# Fitting a minibinder to glucosyl-3-phosphoglycerate phosphatase

An exposed leucine lies on a beta strand of glucosyl-3-phosphoglycerate phosphatase from Pseudomonadota, part of a hydrophobic patch bordered by arginines. Here we follow variants of a 67-residue minibinder that lays two helices against that patch. However plausible they look, all the structures and binding effects are computed rather than measured.

Target sequence: MQLTRLFAIRHGETAWNRESRIQGQLDIPLNETGRWQAQRVALALRHEALAAIYSSDLSRARATAEPLAQALGLAVQTHAGLRERCFGVFQGHTWTELEQTHPEVVLAWKNRIPDYAPPGGESLLQLRERVEATFTELAARHPGQAIAVVAHGGVLDILYRTATRIDLQAPRAWAMANAAIHRLLWTADSGFALLSWGDTRHLEEADEAGPRDESAAA

Starting binder: SSEDFRKVREFLSQGRKMDVLRYVVALLKAKVGSMDERIDIIDRLIAAFTDPEKFKETALQVLRDLE

Structure prediction before any mutation:
């Protein structure tokens, strides 16, 4: 019997997170808050005996993983299977814009229609297949060990549903904060189990005793 | 509750440790507001995971502590 411990992390904040603009597989970098969040992830996990650190190959995920990797003396190993859902032709648009120009797309997204794929993009069914295969592959490499994986909101939403056996169309009732740490287990015979979700305690240690200016949150 | 003990003992008798973990995690989410406390309790179960007798003892003690 060997289990894999998994720390799953959503990449830090980007400018497009603040604008509610669809990033998908476009390579949008972390903003200043996101870079601060990456440092906080490293502080939260620097004492964990991690065997490996993985991220999607998109820069926002890699950059979120990098301070932790440096703290532990590990390399970030990228995997394209960890990329966010591809939204095809709608990448780069805000949801507000699409509500006006393509209300049918917004409706399909809100209702989580499993087989709907944006033109040039992925359906939720395709995303689930890719995410389940990728996380299973990575977890299976590490029996008896712990790993960290930095990925994206849509990817982690699938992981939650897989671990808790909730279907694709169920409304989401769990947090998806940037740089939150989620804890799971994996075994070859039982798959994923959720331990805790939405840990943001490392993001709440703002310097309240320091100067009160726009930089005091760090 | 006596129903929680019965379900957990049934899983334990079948060697279904991951189902014990899933059940306890759900129970902790319902009864323990502090994430620190929930994680500490879960970590004790994980530490005992490879020892069937220690895992059983730990799981049942967690249930007693939640009463």
């Amino acid at each position: 019997m060997q289990l894999t411990r998994l720390f799953a992390i959503r990449h830090g904040e980007t400018a497009w997170n603040r604008e509610s603009r669809i990033q998908g597989q476009l390579d949008i970098p972390l903003n200043e808050t996101g870079r601060w969040q990456a440092q906080r992830v490293a502080l939260a996990l620097r004492h964990e005996a991690l065997a490996a650190i993985y991220s999607s190959d998109l820069s926002r995920a890699r950059a979120t993983a990098e301070p932790l990797a440096q703290a532990l003396g590990l390399a970030v190993q990228t995997h394209a299977g960890l990329r966010e859902r591809c939204f095809g032709v709608f990448q780069g648009h805000t949801w507000t814009e699409l509500e006006q120009t393509h209300p049918e797309v917004v409706l399909a997204w809100k209702n989580r229609i499993p087989d709907y794929a944006p033109p040039g993009g992925e359906s939720l069914l395709q995303l689930r297949e890719r995410v389940e295969a990728t996380f299973t592959e990575l977890a299976a490499r590490h029996p008896g060990q712990a790993i960290a994986v930095v990925a994206h909101g849509g990817v982690l939403d699938i992981l939650y549903r897989t671990a808790t056996r909730i279907d694709l169309q169920a409304p989401r009732a769990w947090a998806m904060a940037n740089a939150a740490i989620h804890r799971l287990l994996w075994t070859a015979d039982s798959g994923f189990a959720l331990l805790s979700w939405g840990d943001t305690r490392h993001l709440e240690e703002a310097d309240e005793a320091g100067p009160r200016d726009e930089s005091a949150a760090a | 509750s006596s129903e929680d003990f019965r379900k957990v003992r049934e899983f334990l008798s079948q060697g279904r440790k991951m189902d014990v973990l899933r059940y306890v995690v759900a129970l902790l989410k319902a009864k323990v507001g502090s994430m620190d406390e929930r994680i500490d309790i879960i970590d004790r179960l994980i530490a005992a995971f490879t020892d069937p007798e220690k895992f059983k003892e730990t799981a049942l003690q967690v249930l007693r502590d939640l009463e």

On the binder's second helix, Met18 rests among the target's Leu185, Thr187, Ser190 and Ala193, Arg22 reaches the target backbone, and Val25 meets that exposed leucine, Leu195. Along the third helix, Met35, Ile39, Ile42, Ile46 and Phe49 touch target Asp199, Arg183, Leu195, Leu185 and Leu3, respectively. Binder Asp36 and Asp43 form salt bridges with target Arg201 and Arg5.

Each trial modifies the best binder so far, called the parent. Residues mentioned with numbers from 18 to 50 are the binder's, and all others are the target's.

## Trial 1: Arg22Ile

Arg22 hydrogen-bonds to the backbone of target Ser190 and Phe192 and touches Ala193, with the positive charge of Arg165 close by. With Arg22Ile on the binder, predicted affinity decreases relative to the parent.

Isoleucine keeps only the Ala193 contact. Losing the hydrogen bonds probably costs more than is gained by relieving the charge repulsion.

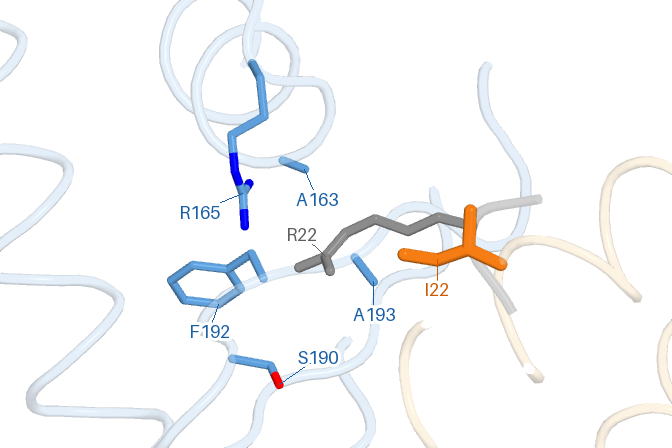
Arg22Ile, with the old side chain gray, the new one orange, and target residues including Arg165, Ser190 and Phe192 blue. The close-ups each come from a single predicted structure, whose polar contacts are dashed; the text follows the consensus of the predictions, so the two can differ.

## Trial 2: Leu21Met/Asp40Arg

Leu21, on the second helix, only grazes target Leu185, while Asp40, on the third, has no steady partner. The short version for this pair: better predicted binding.

Met21 settles against Leu185, and Met18 gains a contact with Trp186. Arg40 still makes no lasting contact, so methionine's flexible reach is a tempting explanation, but neither substitution is tested alone. Both carry forward.

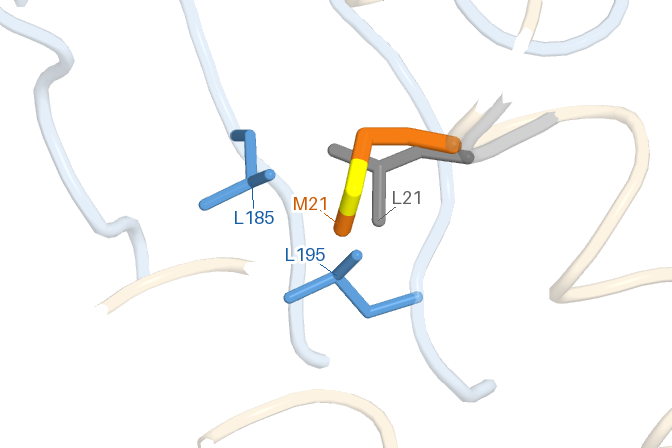
Leu21Met beside target Leu185 and Leu195.

## Trial 3: Arg22Phe/Val25Ile

Arg22 bonds to the target backbone, and Val25 rests on Leu195 a helical turn away. If Arg22Phe/Val25Ile is introduced, the computed verdict for binding is severe impairment.

Phe22 touches Ala193 and Ile25 stays on Leu195, but the hydrogen bonds vanish and Met18 loses Leu185, Trp186 and Ala193. The two side chains may together unseat the helix.

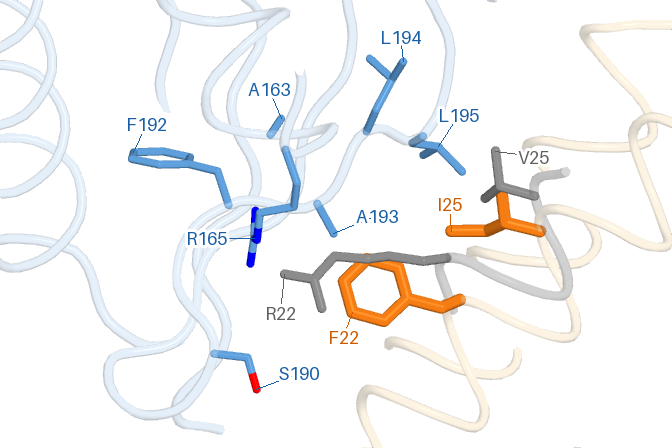
Arg22Phe/Val25Ile with target Ser190, Phe192, Ala193 and Leu195.

## Trial 4: Val25Ala

This substitution trims the branched side chain facing target Leu195 to a methyl group. With Val25Ala, modelled affinity rises above the parent's.

Ala25 still reaches Leu195. Alanine suits a helix better than valine does and may allow a closer fit, although the contacts alone don't explain the gain. Ala25 joins the parent.

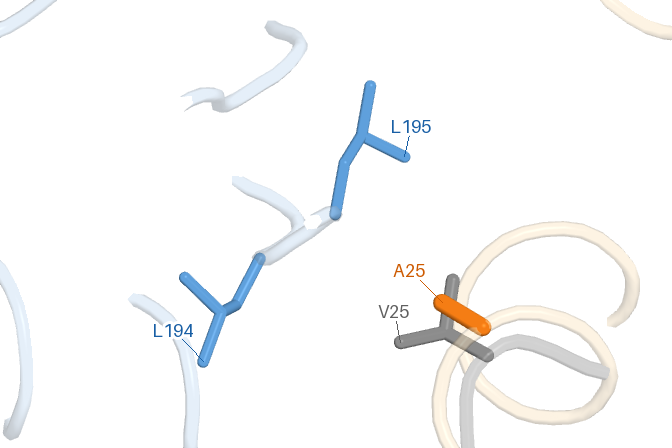
Val25Ala opposite target Leu194 and Leu195.

## Trial 5: Phe49Tyr

Phe49, at the end of the third helix, lies against target Leu3 and Thr187. The short prediction for Phe49Tyr: likely no change in binding.

Tyrosine keeps both contacts, suggesting that the ring does the work and the hydroxyl adds little. The parent retains phenylalanine.

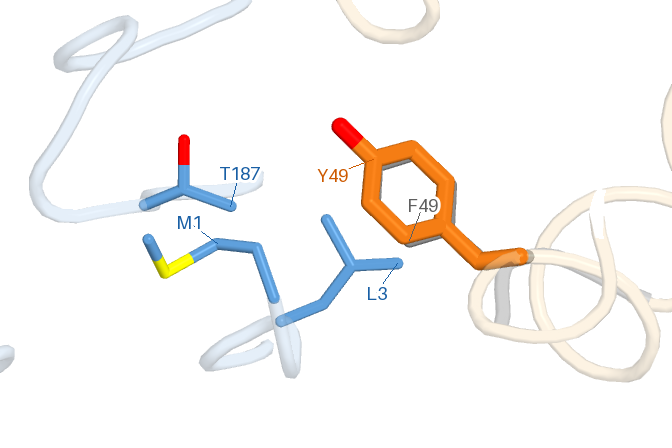
Phe49Tyr near target Met1, Leu3 and Thr187.

## Trial 6: Met18Gln

Met18 nestles among target Leu185, Trp186, Thr187, Ser190 and Ala193. If the similarly sized but polar glutamine takes its place, binding is expected to suffer.

Gln18 hydrogen-bonds to Thr187 and the Gly191 backbone but loses Trp186. Elsewhere, Asp36 gains packing against Arg201, while Ile46 leaves Leu185 and binder Thr50 leaves Gln2. The new bonds may not repay the lost packing and the cost of stripping water from an amide.

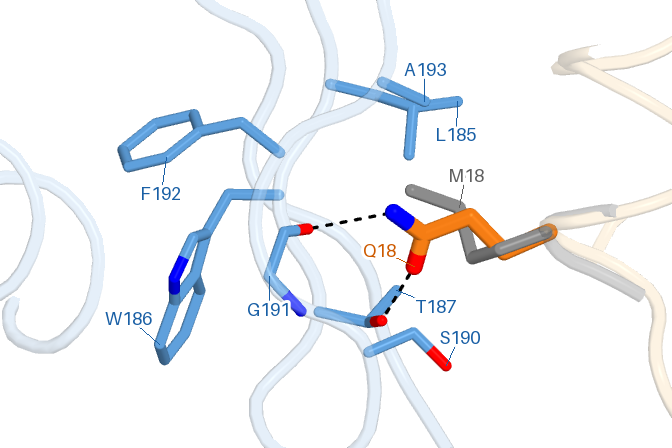
Met18Gln among target Leu185, Trp186, Thr187 and Gly191.

## Trial 7: Met21His/Asp43Asn

Met21 leans on target Leu185, and Asp43 by now only brushes Arg5. The Met21His/Asp43Asn variant has lower predicted affinity than the parent.

Both replacements keep those contacts, but Ile46 loses Leu3 and Thr50 loses Gln2. A polar ring may suit leucine poorly, or removing a negative charge near Arg5 may matter; this trial cannot separate the two.

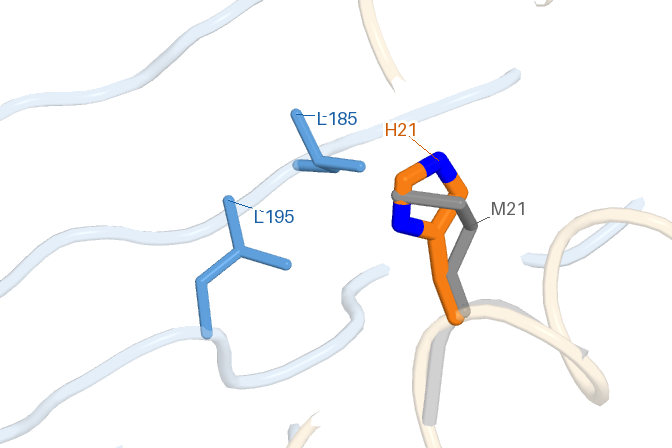
Met21His beside target Leu185 and Leu195.

## Trial 8: Arg22Tyr

An aromatic ring with a hydroxyl replaces the arginine that bonds to target Ser190 and Phe192. In short, Arg22Tyr is predicted to bind worse.

Tyr22 lies against Thr164 and Leu194 instead. This new packing apparently falls short of replacing the backbone hydrogen bonds.

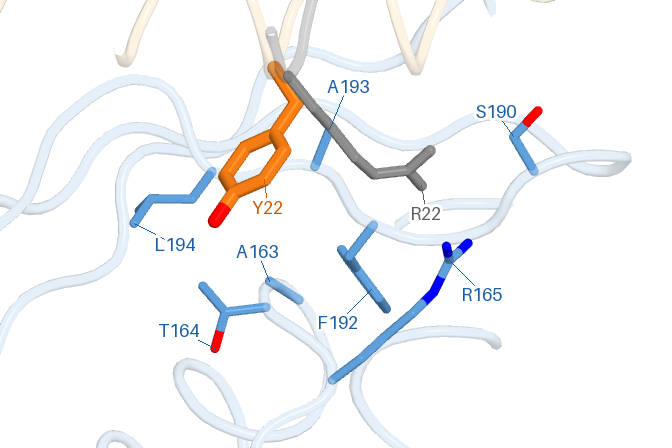
Arg22Tyr with target Thr164, Ser190, Phe192 and Leu194.

## Trial 9: Met18Tyr/Met35Tyr

Met18 occupies its niche by target Leu185 and Thr187, while Met35 lies across Asp199 and Arg201. If both become tyrosine, the predicted verdict is a large loss of binding.

The variant has no reliably modelled position on the target, so its contacts cannot be read. Rigid rings may fit poorly where flexible chains sat, but either substitution could be responsible.

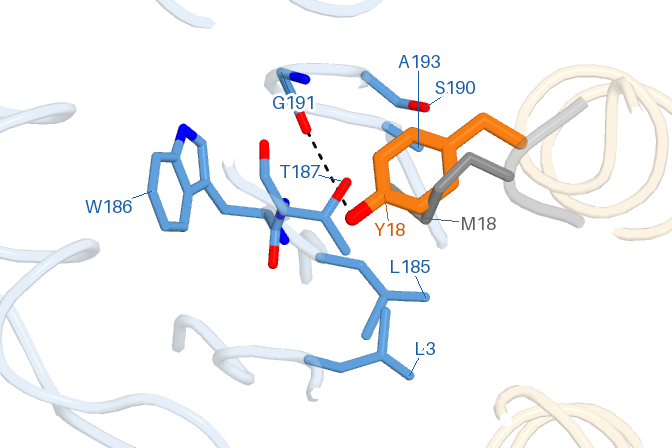
Met18Tyr with target Leu3, Leu185, Thr187 and Ala193.

## Trial 10: Met18Trp/Arg22Gln

Met18 and Arg22 both contact target Ser190 and Ala193 from neighboring helical turns. With Met18Trp/Arg22Gln, computed affinity falls far below the parent's.

Again, no trustworthy arrangement of the complex emerges. Crowding by tryptophan and the shorter reach of glutamine are reasonable guesses, but no more than that.

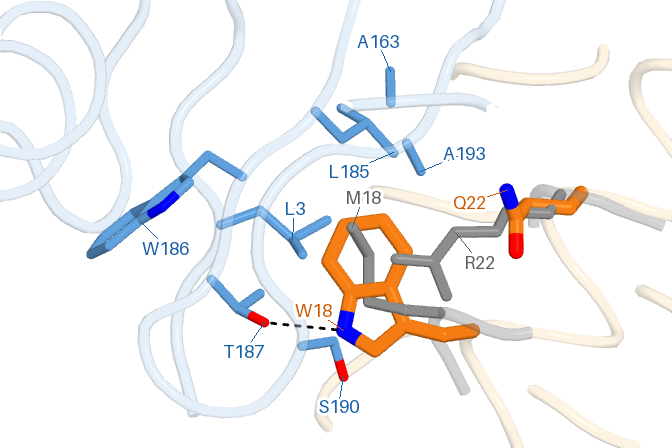
Met18Trp/Arg22Gln with target Leu185, Trp186, Ser190 and Ala193.

## Trial 11: Ile42Ala/Phe49Pro

On the third helix, Ile42 covers target Leu195, and Phe49 covers Leu3 and Thr187. The short version for Ile42Ala/Phe49Pro: much worse binding is expected.

Ala42 scarcely reaches Leu195 and Pro49 has no stable contact, while Ile46 loses Leu3 and Thr50 loses Gln2. The pair removes considerable hydrophobic surface, and proline may also distort the helix end.

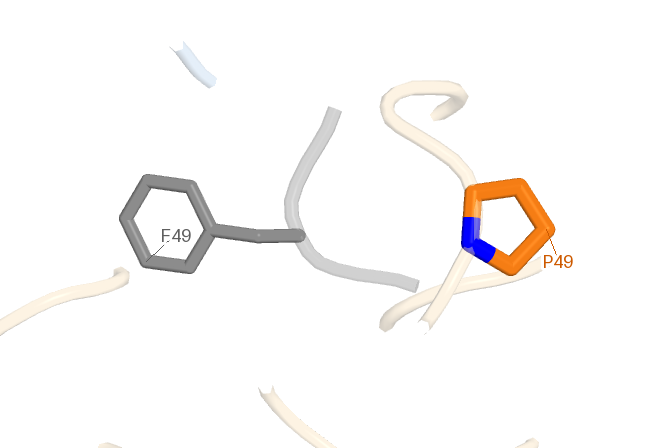
Phe49Pro, with the old binder laid onto the new pose and no target residue close enough to draw.

## Trial 12: Ala25Glu

Ala25 presents its methyl group to target Leu195. If Ala25Glu is introduced, the modelled verdict for binding is impairment.

Glu25 touches both Leu194 and Leu195. More contact need not help: a carboxylate against two leucines probably gives up water without finding a charged partner.

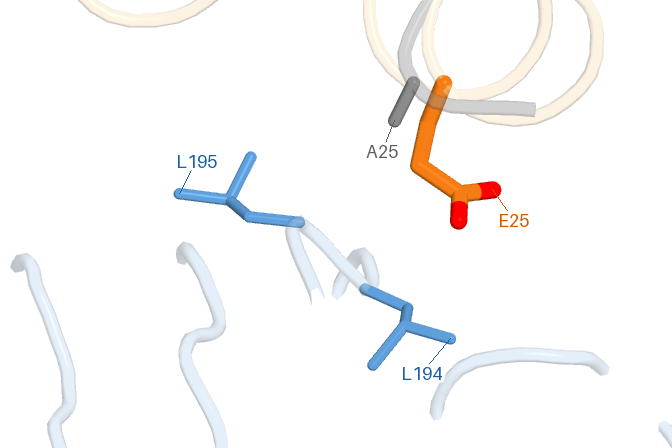
Ala25Glu opposite target Leu194 and Leu195.

## Trial 13: Met21Val/Arg22Asp

Both Met21, on target Leu185, and Arg22, bonded to the target backbone, become shorter here, and the latter reverses charge. Predicted affinity drops sharply relative to the parent.

Val21 only skims Leu185 and Leu195, as Asp22 does Ala193 and Leu194. Ile46 trades Arg5 for Leu195, Met18 loses Trp186, and Thr50 loses Gln2. Both replacements seem too short to engage the surface.

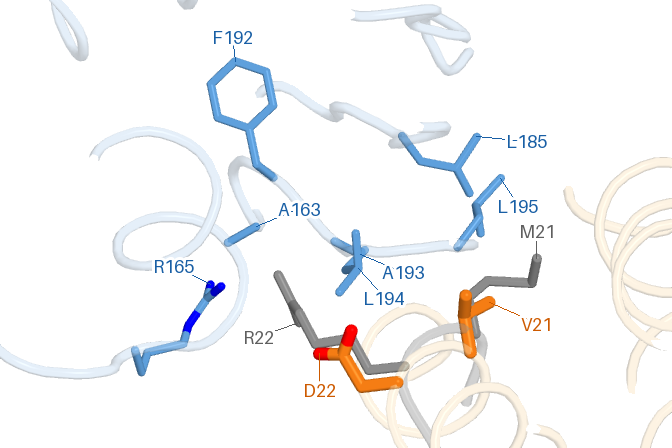
Met21Val/Arg22Asp near target Leu185, Ala193, Leu194 and Leu195.

## Trial 14: Met18Thr

Small, polar threonine replaces the methionine that spans target Leu185, Trp186, Thr187, Ser190 and Ala193. The prediction in brief: likely no change in binding.

Thr18 hydrogen-bonds to Thr187 and touches Ser190. Ile46 loses Leu185, but binder Asp19 gains a salt bridge with Arg165. The polar gains may balance the lost packing, and Met18 stays in the parent.

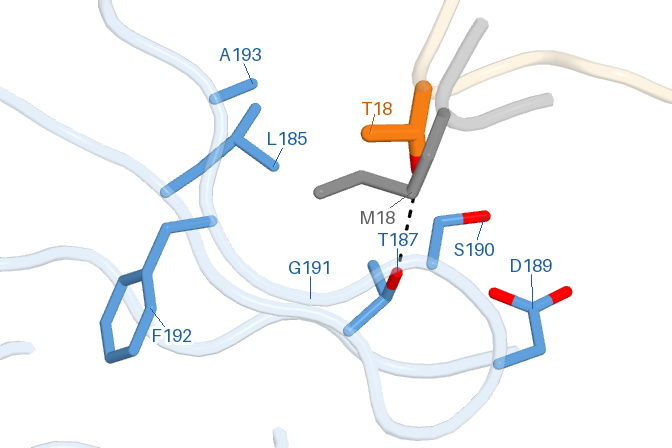
Met18Thr among target Leu185, Thr187, Ser190 and Ala193.

## Trial 15: Arg22Glu/Thr50Trp

Arg22 sits near the like charge of target Arg165, and Thr50, in a binder loop, touches Gln2. If Arg22Glu/Thr50Trp is introduced, binding is predicted to be greatly impaired.

Glu22 forms a salt bridge with Arg165 and keeps Ala193, Trp50 meets Met1 and Gln2, and Met35 gains Ser196. The missing backbone hydrogen bonds may outweigh all of this, though tryptophan could carry its own cost.

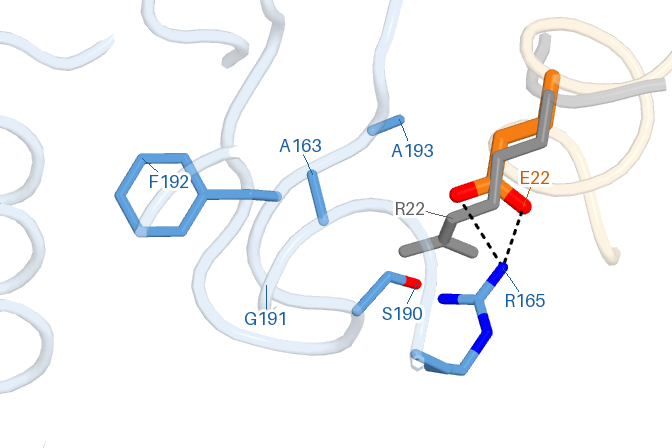
Arg22Glu with target Arg165, Ser190, Phe192 and Ala193.

## Trial 16: Arg22Leu/Phe49Trp

Arg22 holds the backbone of target Ser190 and Phe192, while Phe49 rests on Leu3 and Thr187. With Arg22Leu/Phe49Trp, modelled affinity is far lower than the parent's.

Leu22 keeps only Ala193. Trp49 retains Leu3 and bonds to the Met1 backbone, but leaves Thr187. Ala25, Ile46 and Thr50 lose Leu195, Leu3 and Gln2, respectively, suggesting a disturbance across both helices.

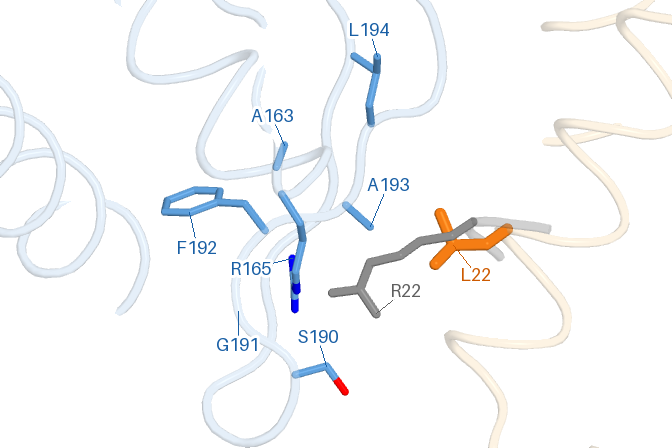
Arg22Leu near target Ser190, Phe192 and Ala193.

## Trial 17: Arg22Tyr/Ile39Val

Tyrosine again replaces the backbone-bonding Arg22, and Ile39, which lies against target Arg183, shrinks to valine. The short version: much worse predicted binding.

Tyr22 meets Thr164 and Leu194 as before, while Val39 hardly reaches Arg183. Arg22Tyr alone costs less in the same parent, so shortening position 39 appears to add to the damage.

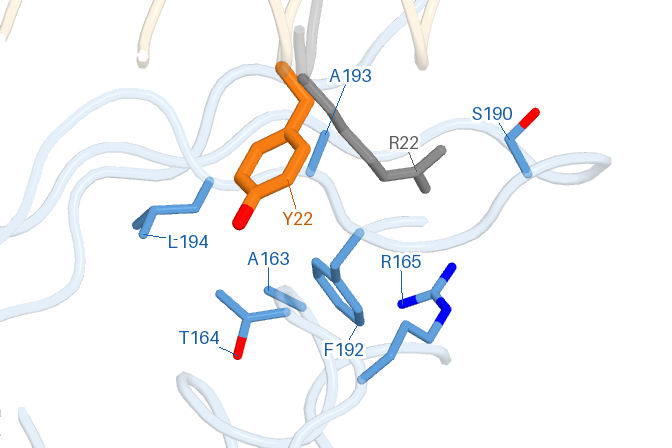
Arg22Tyr beside target Thr164, Arg165 and Leu194.

## Trial 18: Ile39Tyr/Ile42Phe

Ile39 and Ile42 face target Arg183 and Leu195 from adjacent turns of the third helix. If Ile39Tyr/Ile42Phe is introduced, the computed verdict for binding is improvement.

Tyr39 keeps the packing against Arg183 and adds hydrogen bonds to Arg183, Ser196 and Asp199, while Phe42 covers Leu195. Each ring seems matched to its surroundings, one polar and one hydrophobic, but their contributions are not separated. Both are kept.

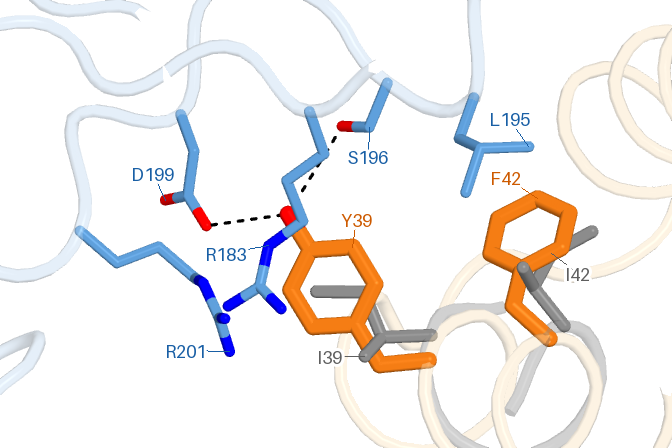
Ile39Tyr/Ile42Phe with target Arg183, Leu195, Ser196 and Asp199.

## The resulting binder

The best design carries Leu21Met/Val25Ala/Ile39Tyr/Asp40Arg/Ile42Phe. It is predicted to bind far better than the start, with a confidently modelled interface.

Final sequence: SSEDFRKVREFLSQGRKMDVMRYVAALLKAKVGSMDERYRIFDRLIAAFTDPEKFKETALQVLRDLE

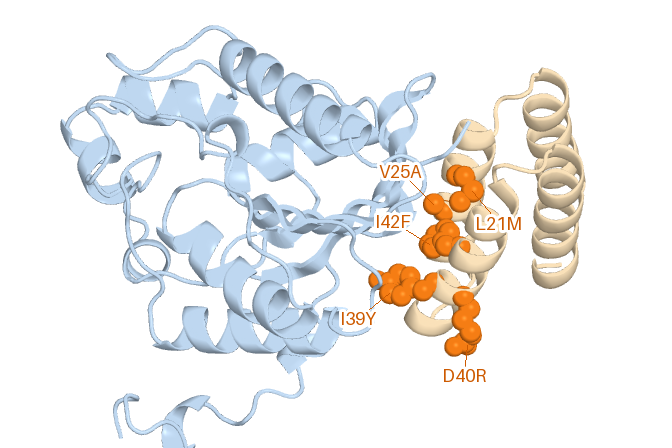
The whole final complex, with the target pale blue, the binder pale orange and side chains that differ from the start as orange spheres.

## What this target wants

The predictions favor hydrophobic cover for the target's exposed leucines: binder Met18, Met21 and Ile46 on Leu185, Ala25 and Phe42 on Leu195, and Ile46 and Phe49 on Leu3. Position 25 does best small and uncharged, and position 49 accepts phenylalanine or tyrosine. At position 18, threonine can stand in for methionine, whereas glutamine falls short.

Around that core, they favor well-placed polar groups. Every variant lacking Arg22 fares worse, even one that pairs with target Arg165, which points to the value of arginine's backbone hydrogen bonds. Tyr39, introduced together with Phe42, suits the polar cluster of Arg183, Ser196 and Asp199. Asp19 and Asp36 supply salt bridges to Arg165 and Arg201, though neither is varied here.

The predictions argue against replacing Arg22, putting glutamate at position 25, or shortening position 39. With less certainty, because the substitutions come in pairs, they also disfavor large rings at 18, valine or histidine at 21, alanine at 42 and proline at 49.